# Tuning a nanobody against a Bacillota glutaredoxin domain

A small nonpolar patch surrounded by polar groups poses a double problem: a binder must cover the hydrocarbon closely while finding partners for the charges and backbone groups it shields from water. The site on this glutaredoxin domain-containing protein from Bacillota is such a mixture, spread over helices and loops.

Target sequence: MINKKVVFGSSMCPDCIVMKNELDKRGIKYLYLDINENLANLKKFLIFRENSAFDFAKKNGSIGIPAMVINDGEKIIFSIEEFDKLF

Starting nanobody, numbered sequentially along the chain rather than by an antibody scheme: QLQLVESGGGLVQPGGSLRLSCEASGFTLSTFDMGWYRQAPGKQRELVAYITISGTTFYADSVKGRFTISRDNAKNTVYLQMNSLRPEDTAIYYCATAKRPGPGLDVEILYWGKGTPVTVSS

In silico complex, binder last:
């Protein structure tokens, strides 16, 4: 059951715009936290970034955004390809 | 020397139009995604419009329906047509080359232009 959705992203990030647009188009409620806007958002992101779901990003020297964190980290997805399976 | 040079900025009244150009020299644009970003005083730089290698476009909500990004690979140039301009569009506009390596592998900005100022005021 999906109750909580937090999207970490940045206003400089084109894929973050893509994910936000698709969520809005589908009428899916979410909280958007821009990691560049304040340090509290970045700090929250870095805590979740310890999850092994981010190993691909770490290996490639990437931040790992956009990241949609579902139910406080129960599932983390990085692209709209997963939306049909989840919603 | 590798550079991106923006032009076409200036002072315009609300409701007016401007067309920005960004020409690359020293490298070929056709192998890059391109983006237009803007930065107003005291604000962080934000993506305004983006065009992929294949020509797919997407826009920030604040400019949808008013701005159009396009590219002309033969002229090594990317454009931003800005219509129905508002005072809140006032900013320095930058073009950038970009690559999108994949889902969750963040966009890579490889080169920024120097910027062209746009002021929308009565």
């Amino acid at each position: 059951m999906i109750n909580k959705k937090v999207v970490f992203g940045s206003s400089m990030c084109p894929d973050c715009i893509v994910m936000k647009n698709e969520l809005d188009k589908r009428g899916i409620k979410y909280l958007y936290l821009d990691i560049n806007e304040n340090l509290a958002n970045l700090k929250k992101f870095l805590i979740f970034r310890e999850n092994s779901a981010f190993d691909f990003a770490k290996k490639n020297g990437s931040i790992g955004i956009p990241a949609m964190v579902i139910n406080d980290g129960e599932k983390i997805i990085f692209s709209i390809e997963e939306f049909d399976k989840l919603f | 020397q590798l550079q991106l040079v923006e032009s076409g900025g200036g002072l315009v009244q609300p409701g007016g139009s401007l067309r920005l150009s960004c020409e690359a020299s020293g490298f070929t644009l056709s192998t890059f995604d391109m983006g237009w970003y803007r930065q107003a005083p005291g604000k962080q730089r934000e993506l305004v419009a983006y065009i992929t290698i294949s020509g797919t476009t997407f826009y920030a909500d604040s400019v949808k329906g008013r701005f159009t990004i396009s590219r002309d690979n033969a002229k090594n140039t990317v454009y931003l047509q800005m219509n129905s301009l508002r005072p809140e569009d006032t900013a320095i506009y930058y073009c950038a080359t970009a690559k999108r390596p994949g889902p969750g592998l963040d966009v890579e900005i490889l080169y920024w232009g120097k910027g062209t100022p746009v002021t929308v005021s009565s």

None of these nanobodies was made or assayed; every structure and binding effect is a computed prediction.

In the starting model, the nanobody's framework residues Y37, L47 and W112 surrounded target M12, while CDR2 placed Y50 on target P14 and F58 on target V18. In CDR3, R100 formed a salt bridge with target D15, and residues 104 to 106 lay along the target's S62–G64 loop. Each mutant was built from and compared with the reference, the best design up to that point. Edits always name binder residues.

1. Y50L/D106L decreased predicted affinity relative to the starting design. Y50 had rested on target P14, and D106 had touched target S62 and hydrogen-bonded to the backbone of target I63. Leucine's side chain cannot make that bond, a plausible cost, but the mutant had no reliable pose in which to check.

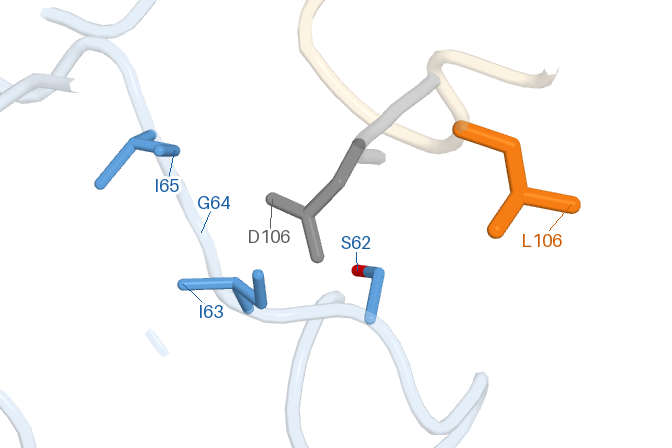
D106L beside target S62, I63, G64 and I65, with the old side chain gray, the new one orange and target residues blue. Each close-up shows one of several predicted models, with close polar atoms joined by dashes; a bond that most other predictions lack is treated as absent in the text.

2. With F58W/L105F, predicted affinity also fell. F58 had covered target V18, and L105 had fitted against target F56, N60 and S62. Both replacements are bulkier, so crowding is possible, although the new complex was too uncertain to show it.

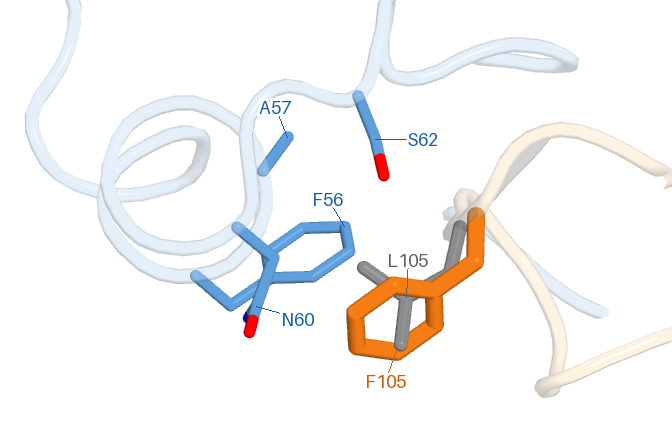
L105F near target F56, N60 and S62.

3. P103T/D106L brought a large decrease in predicted affinity, with no dependable binding mode. P103 had leaned on target S79. Removing proline's backbone constraint along with D106's hydrogen bond may have loosened CDR3.

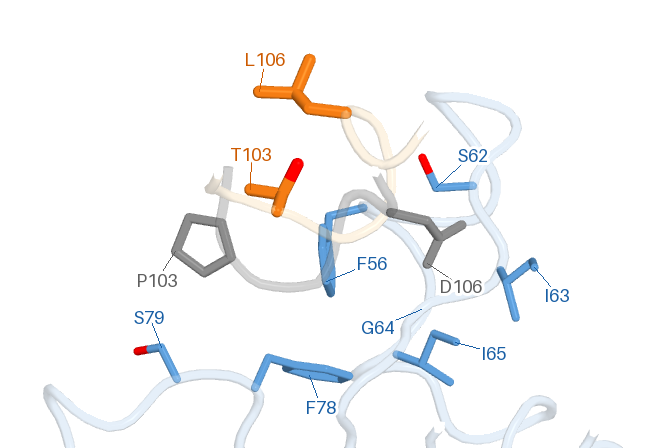
P103T/D106L overlaid on the earlier pose, with target S62, I63 and S79.

4. Predicted affinity dropped sharply for P103I/G104S, which could not be placed with confidence. G104 had shared a backbone hydrogen bond with target G64. Proline and glycine have unusual backbone preferences, so replacing both could have reshaped the loop that presented this bond.

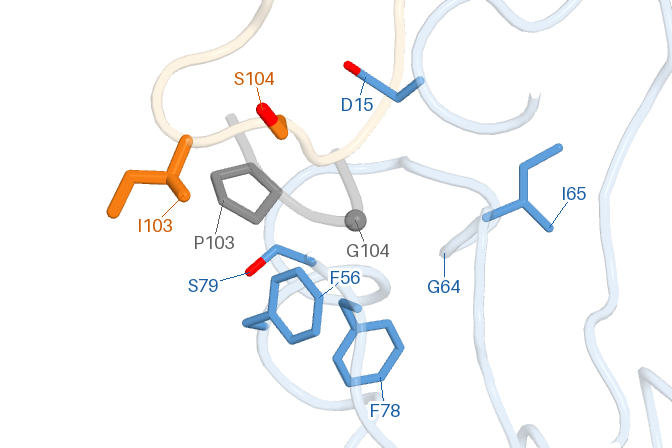
P103I/G104S overlaid on the earlier pose, with target F56, G64 and S79.

5. R100Q/G104Y greatly lowered predicted affinity. Neutral glutamine cannot keep R100's salt bridge to target D15, and tyrosine adds a large ring where glycine had approached target G64. Either could have been responsible; no trustworthy pose emerged.

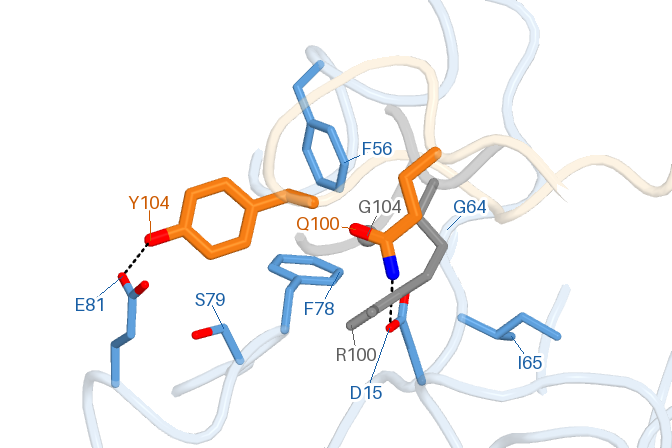
R100Q/G104Y with target D15, F56, G64 and F78.

6. For Y50R/F58L, predicted affinity decreased steeply. The rings covering target P14 and V18 were both gone, and the new contacts could not be assigned. A charged arginine is probably a poor partner for the hydrocarbon ring of proline.

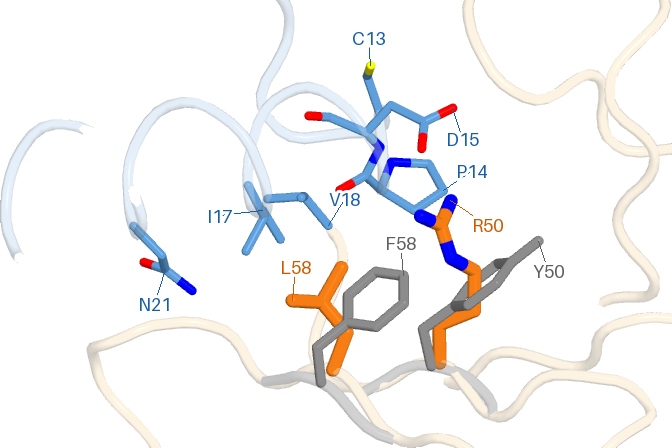
Y50R/F58L overlaid on the earlier pose, with target P14, I17 and V18.

7. F58L/D106I left predicted affinity about the same, so the start remained the reference. L58 kept target V18 and added P14, while binder V107 lost its contact with that proline. I106 traded aspartate's contacts with target S62 and I63 for packing on target I65. Gains and losses may have cancelled. The tolerance of L58 here points toward Y50R as the larger problem in mutant 6.

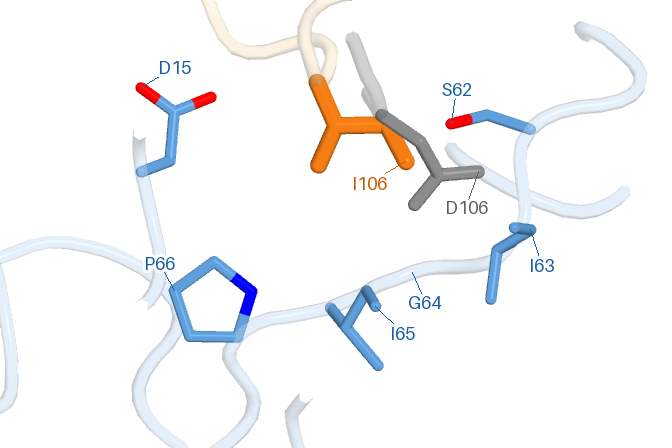
D106I among target S62, I63, G64 and I65.

8. G104M/L105Y reduced predicted affinity. M104 reached target F56 and F78 but lacked glycine's backbone bond to target G64. Y105 hydrogen-bonded to target N60 while giving up leucine's contacts with target F56 and S62, and binder R45 gained a backbone hydrogen bond to target S11. The new interactions apparently did not repay those displaced.

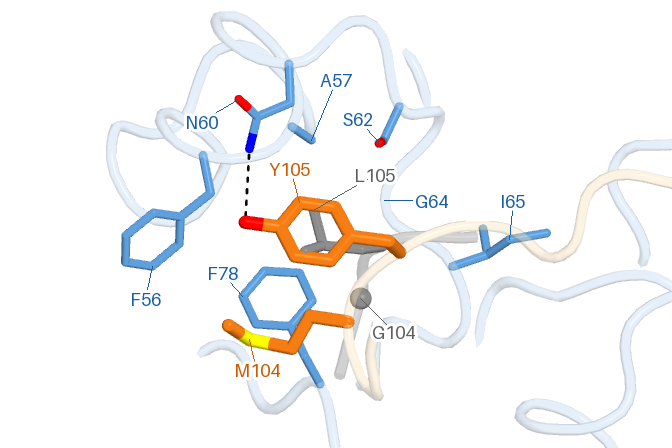
G104M/L105Y with target F56, N60, G64 and F78.

9. Y59V/R100E caused a large fall in predicted affinity and left the pose unresolved. Y59 had only grazed target I17 and N21, whereas R100 had paired with target D15. Turning that attraction into repulsion is the likelier cause, though the edits were not separated.

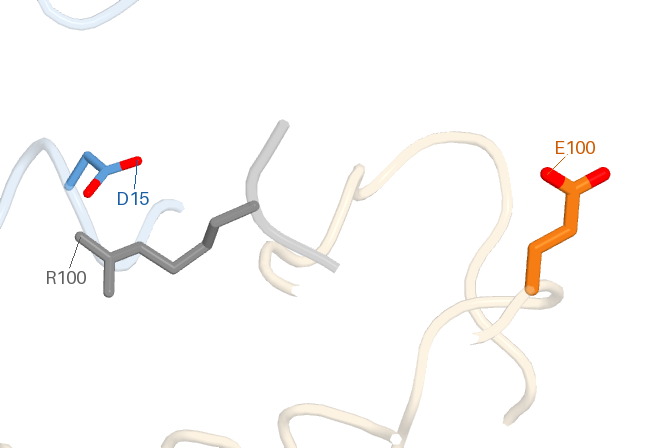
R100E overlaid on the earlier pose beside target D15.

10. Y59W/D106I increased predicted affinity, and this mutant became the reference. W59 made a backbone hydrogen bond to target N21, while I106 gave up the bond to target I63 and only brushed target D15, S62 and I65. Elsewhere, F58 gained target I17 and N21, and binder D61 formed a salt bridge with target K20. L47 and W112 lost their packing on target M12, as did L105 on target F56. Closer engagement of the target helix seems to have outweighed these losses.

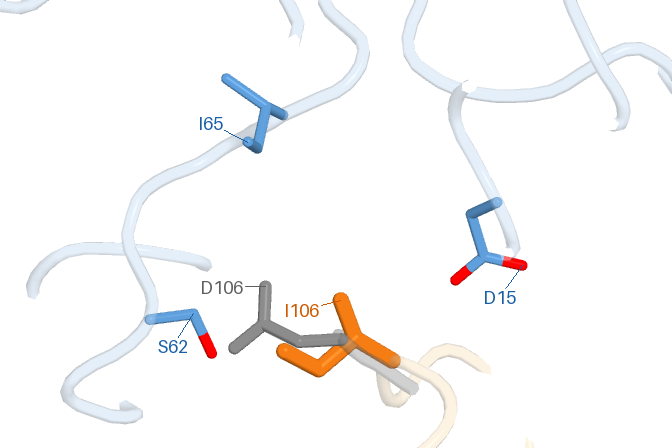
D106I with target D15, S62 and I65, the old binder overlaid on the new pose.

11. After I106F/V107L, predicted affinity was essentially unchanged, and neither edit was kept. F106 spread across target F56, S62, G64, I65 and F78, where isoleucine had made little contact. L107 preserved valine's interactions with target P14 and D15. The contacts do not explain why the extra packing brought no benefit.

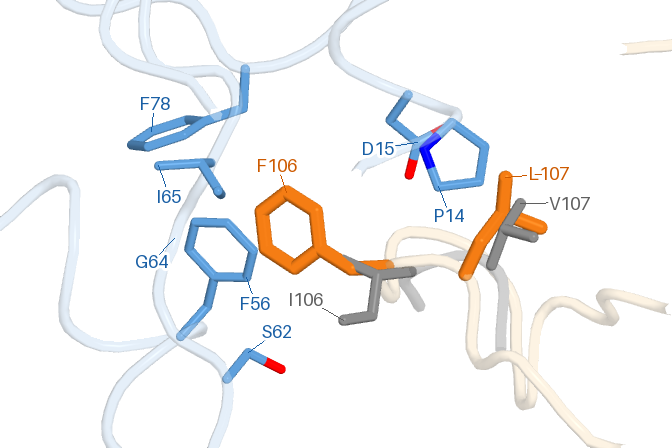
I106F/V107L with target P14, D15, F56, I65 and F78.

12. Y50N/F58L sharply decreased predicted affinity, yielding no credible pose. In the reference, Y50 covered target P14 and F58 spanned target I17, V18 and N21. As in mutant 6, a strongly polar residue at 50 accompanied a smaller one at 58, which probably left this nonpolar patch poorly covered.

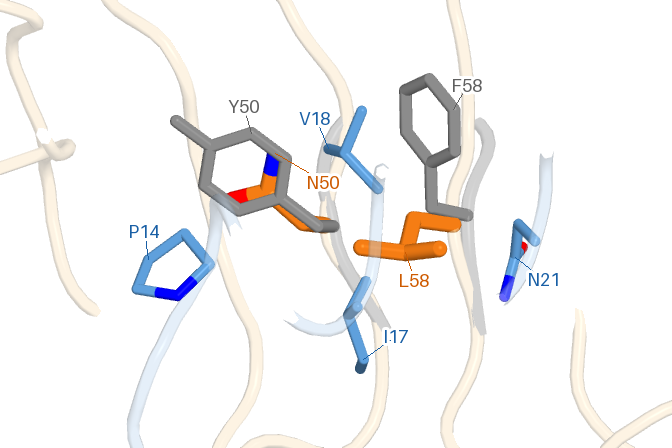
Y50N/F58L overlaid on the earlier pose, with target P14, I17, V18 and N21.

13. Predicted affinity went down with F58V/W59Y. V58 held target I17 and V18 but no longer reached N21, and Y59 lacked the backbone bond to that asparagine. D61's salt bridge to target K20 and V107's backbone bond to target D15 also disappeared. Added packing on target M12, F56 and I65 was apparently too little compensation.

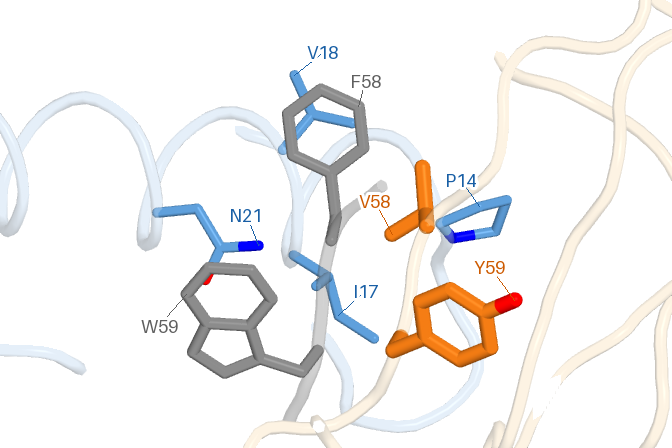
F58V/W59Y facing target P14, I17, V18 and N21.

14. Y50L/F58Y made no appreciable difference to predicted affinity and was not carried forward. L50 still sat on target P14. Y58 lost target I17 but hydrogen-bonded to target E22, while V107 lost its hold on target D15. Position 50 therefore seemed able to accept a nonpolar residue without a ring, at least in this combination.

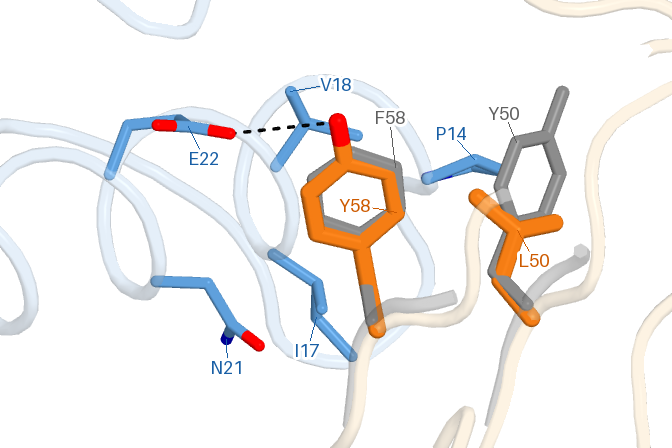
Y50L/F58Y with target P14, V18, N21 and E22.

15. I106R/V107N lowered predicted affinity by a wide margin. R106 formed hydrogen bonds to the backbone of target I65 and P66, which isoleucine had not. N107, however, retained little of valine's contact with target P14 and D15, and F58 lost target I17. The cost of stripping water from polar side chains, plus the lost packing, may have exceeded the value of the new bonds.

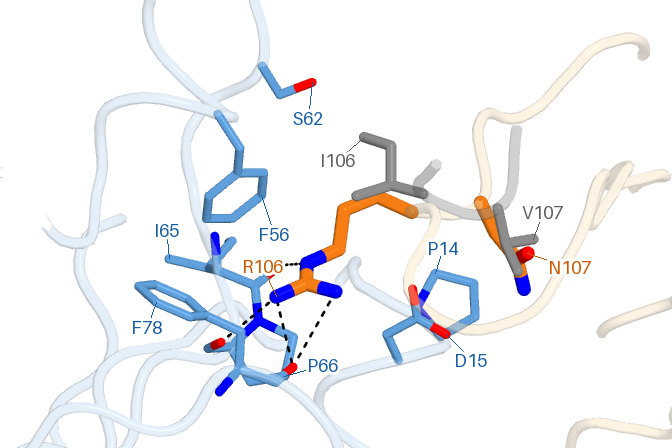
I106R/V107N near target P14, D15, I65 and P66.

16. With F58I/W59Y, predicted affinity rose, giving a new reference that retained I106. I58 packed against target P14, I17 and V18, exchanging phenylalanine's contact with target N21 for the proline, while Y59 made only glancing contact. L47 regained target M12, L105 regained target F56, and I106 met target C13, although the salt bridge to target K20 and V107's contacts with target D15 were lost. This mutant differed from mutant 13 only at 58, isolating isoleucine's advantage over valine. Its extra carbon plausibly supplied the reach to target P14.

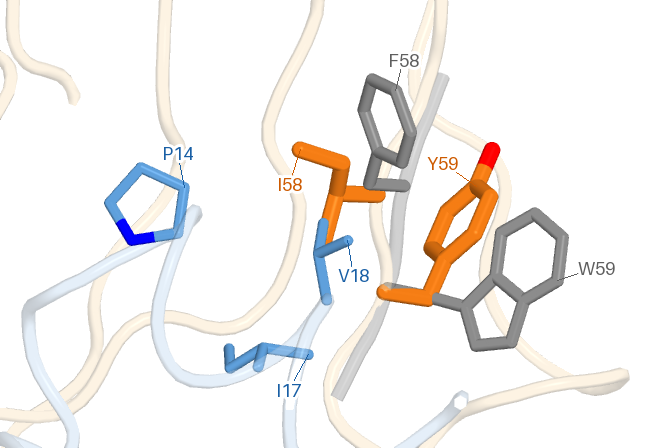
F58I/W59Y with target P14, I17 and V18, the old binder overlaid on the new pose.

17. I58L/G104E produced a large decrease in predicted affinity. L58 touched the same target residues as isoleucine, and E104, like glycine in this reference, merely skimmed target F56. I106 lost target C13, while R45 gained a backbone bond to target S11. These small changes do not account for the result; lost glycine flexibility or a charge beside an aromatic surface might.

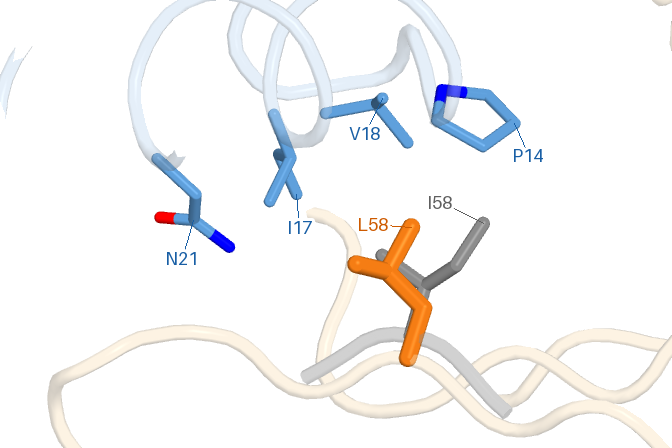
I58L against target P14, I17, V18 and N21.

18. Y50F/I106D raised predicted affinity, and both edits were kept. F50 covered target P14 as tyrosine had, without the hydroxyl. D106 exchanged packing on target C13 and I65 for contacts with target S62 and I63, and hydrogen-bonded to the target backbone at I63, G64 and I65. R45 also gained a backbone bond to target S11. A carboxylate can accept bonds from consecutive backbone amides, which probably suits this loop, though neither edit was tried alone.

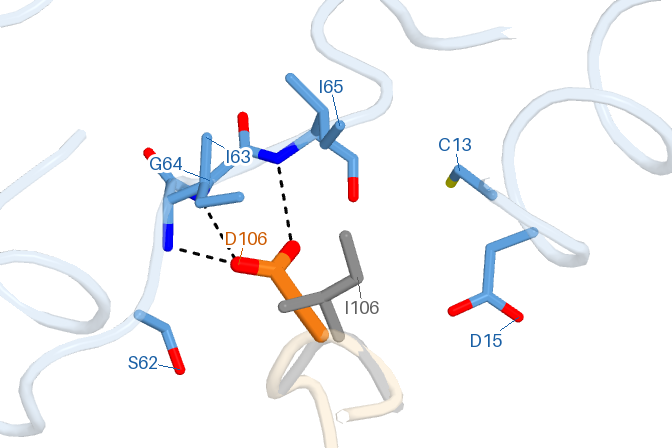
I106D with target C13, S62, I63, G64 and I65.

Mutant 18 was the best design overall: QLQLVESGGGLVQPGGSLRLSCEASGFTLSTFDMGWYRQAPGKQRELVAFITISGTTIYADSVKGRFTISRDNAKNTVYLQMNSLRPEDTAIYYCATAKRPGPGLDVEILYWGKGTPVTVSS

Its interface was modelled with confidence, and its predicted affinity was far above that of the start. Positions 59 and 106 had returned to their starting residues, so the whole net gain belonged to the pair Y50F/F58I.

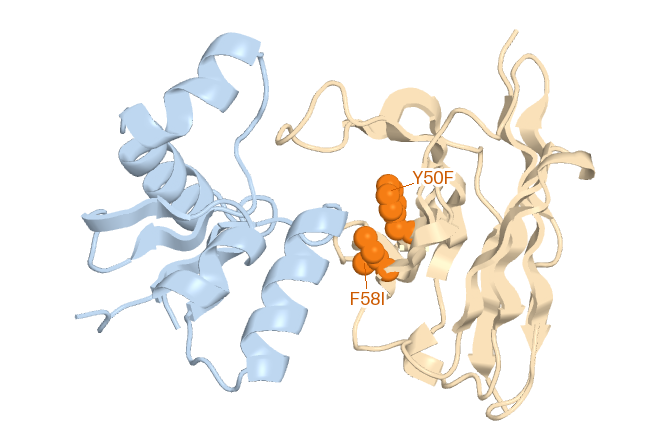
The final complex, with the target pale blue, the binder pale orange and the side chains changed by Y50F/F58I as orange spheres.

The predictions favored close nonpolar cover of target P14, I17 and V18, best supplied by binder F50 and I58 with help from L47 and V107. Shape mattered, since valine at 58 did worse than isoleucine. In CDR3, they favored R100 opposite target D15, the P103–G104 pair, and L105 against target F56, N60 and S62. Position 106 was more permissive: aspartate bonded to the target loop's backbone in the best design, but isoleucine and phenylalanine were accommodated in some combinations. The unedited framework completed the interface, with Y37, L47 and W112 around target M12, and Q44 and R45 bonding to target S11. The changes to avoid, each seen only alongside another edit, were strongly polar residues at 50 or 107, loss of the positive charge at 100, replacement of P103 or G104, aromatic bulk at 105, and leucine at 106.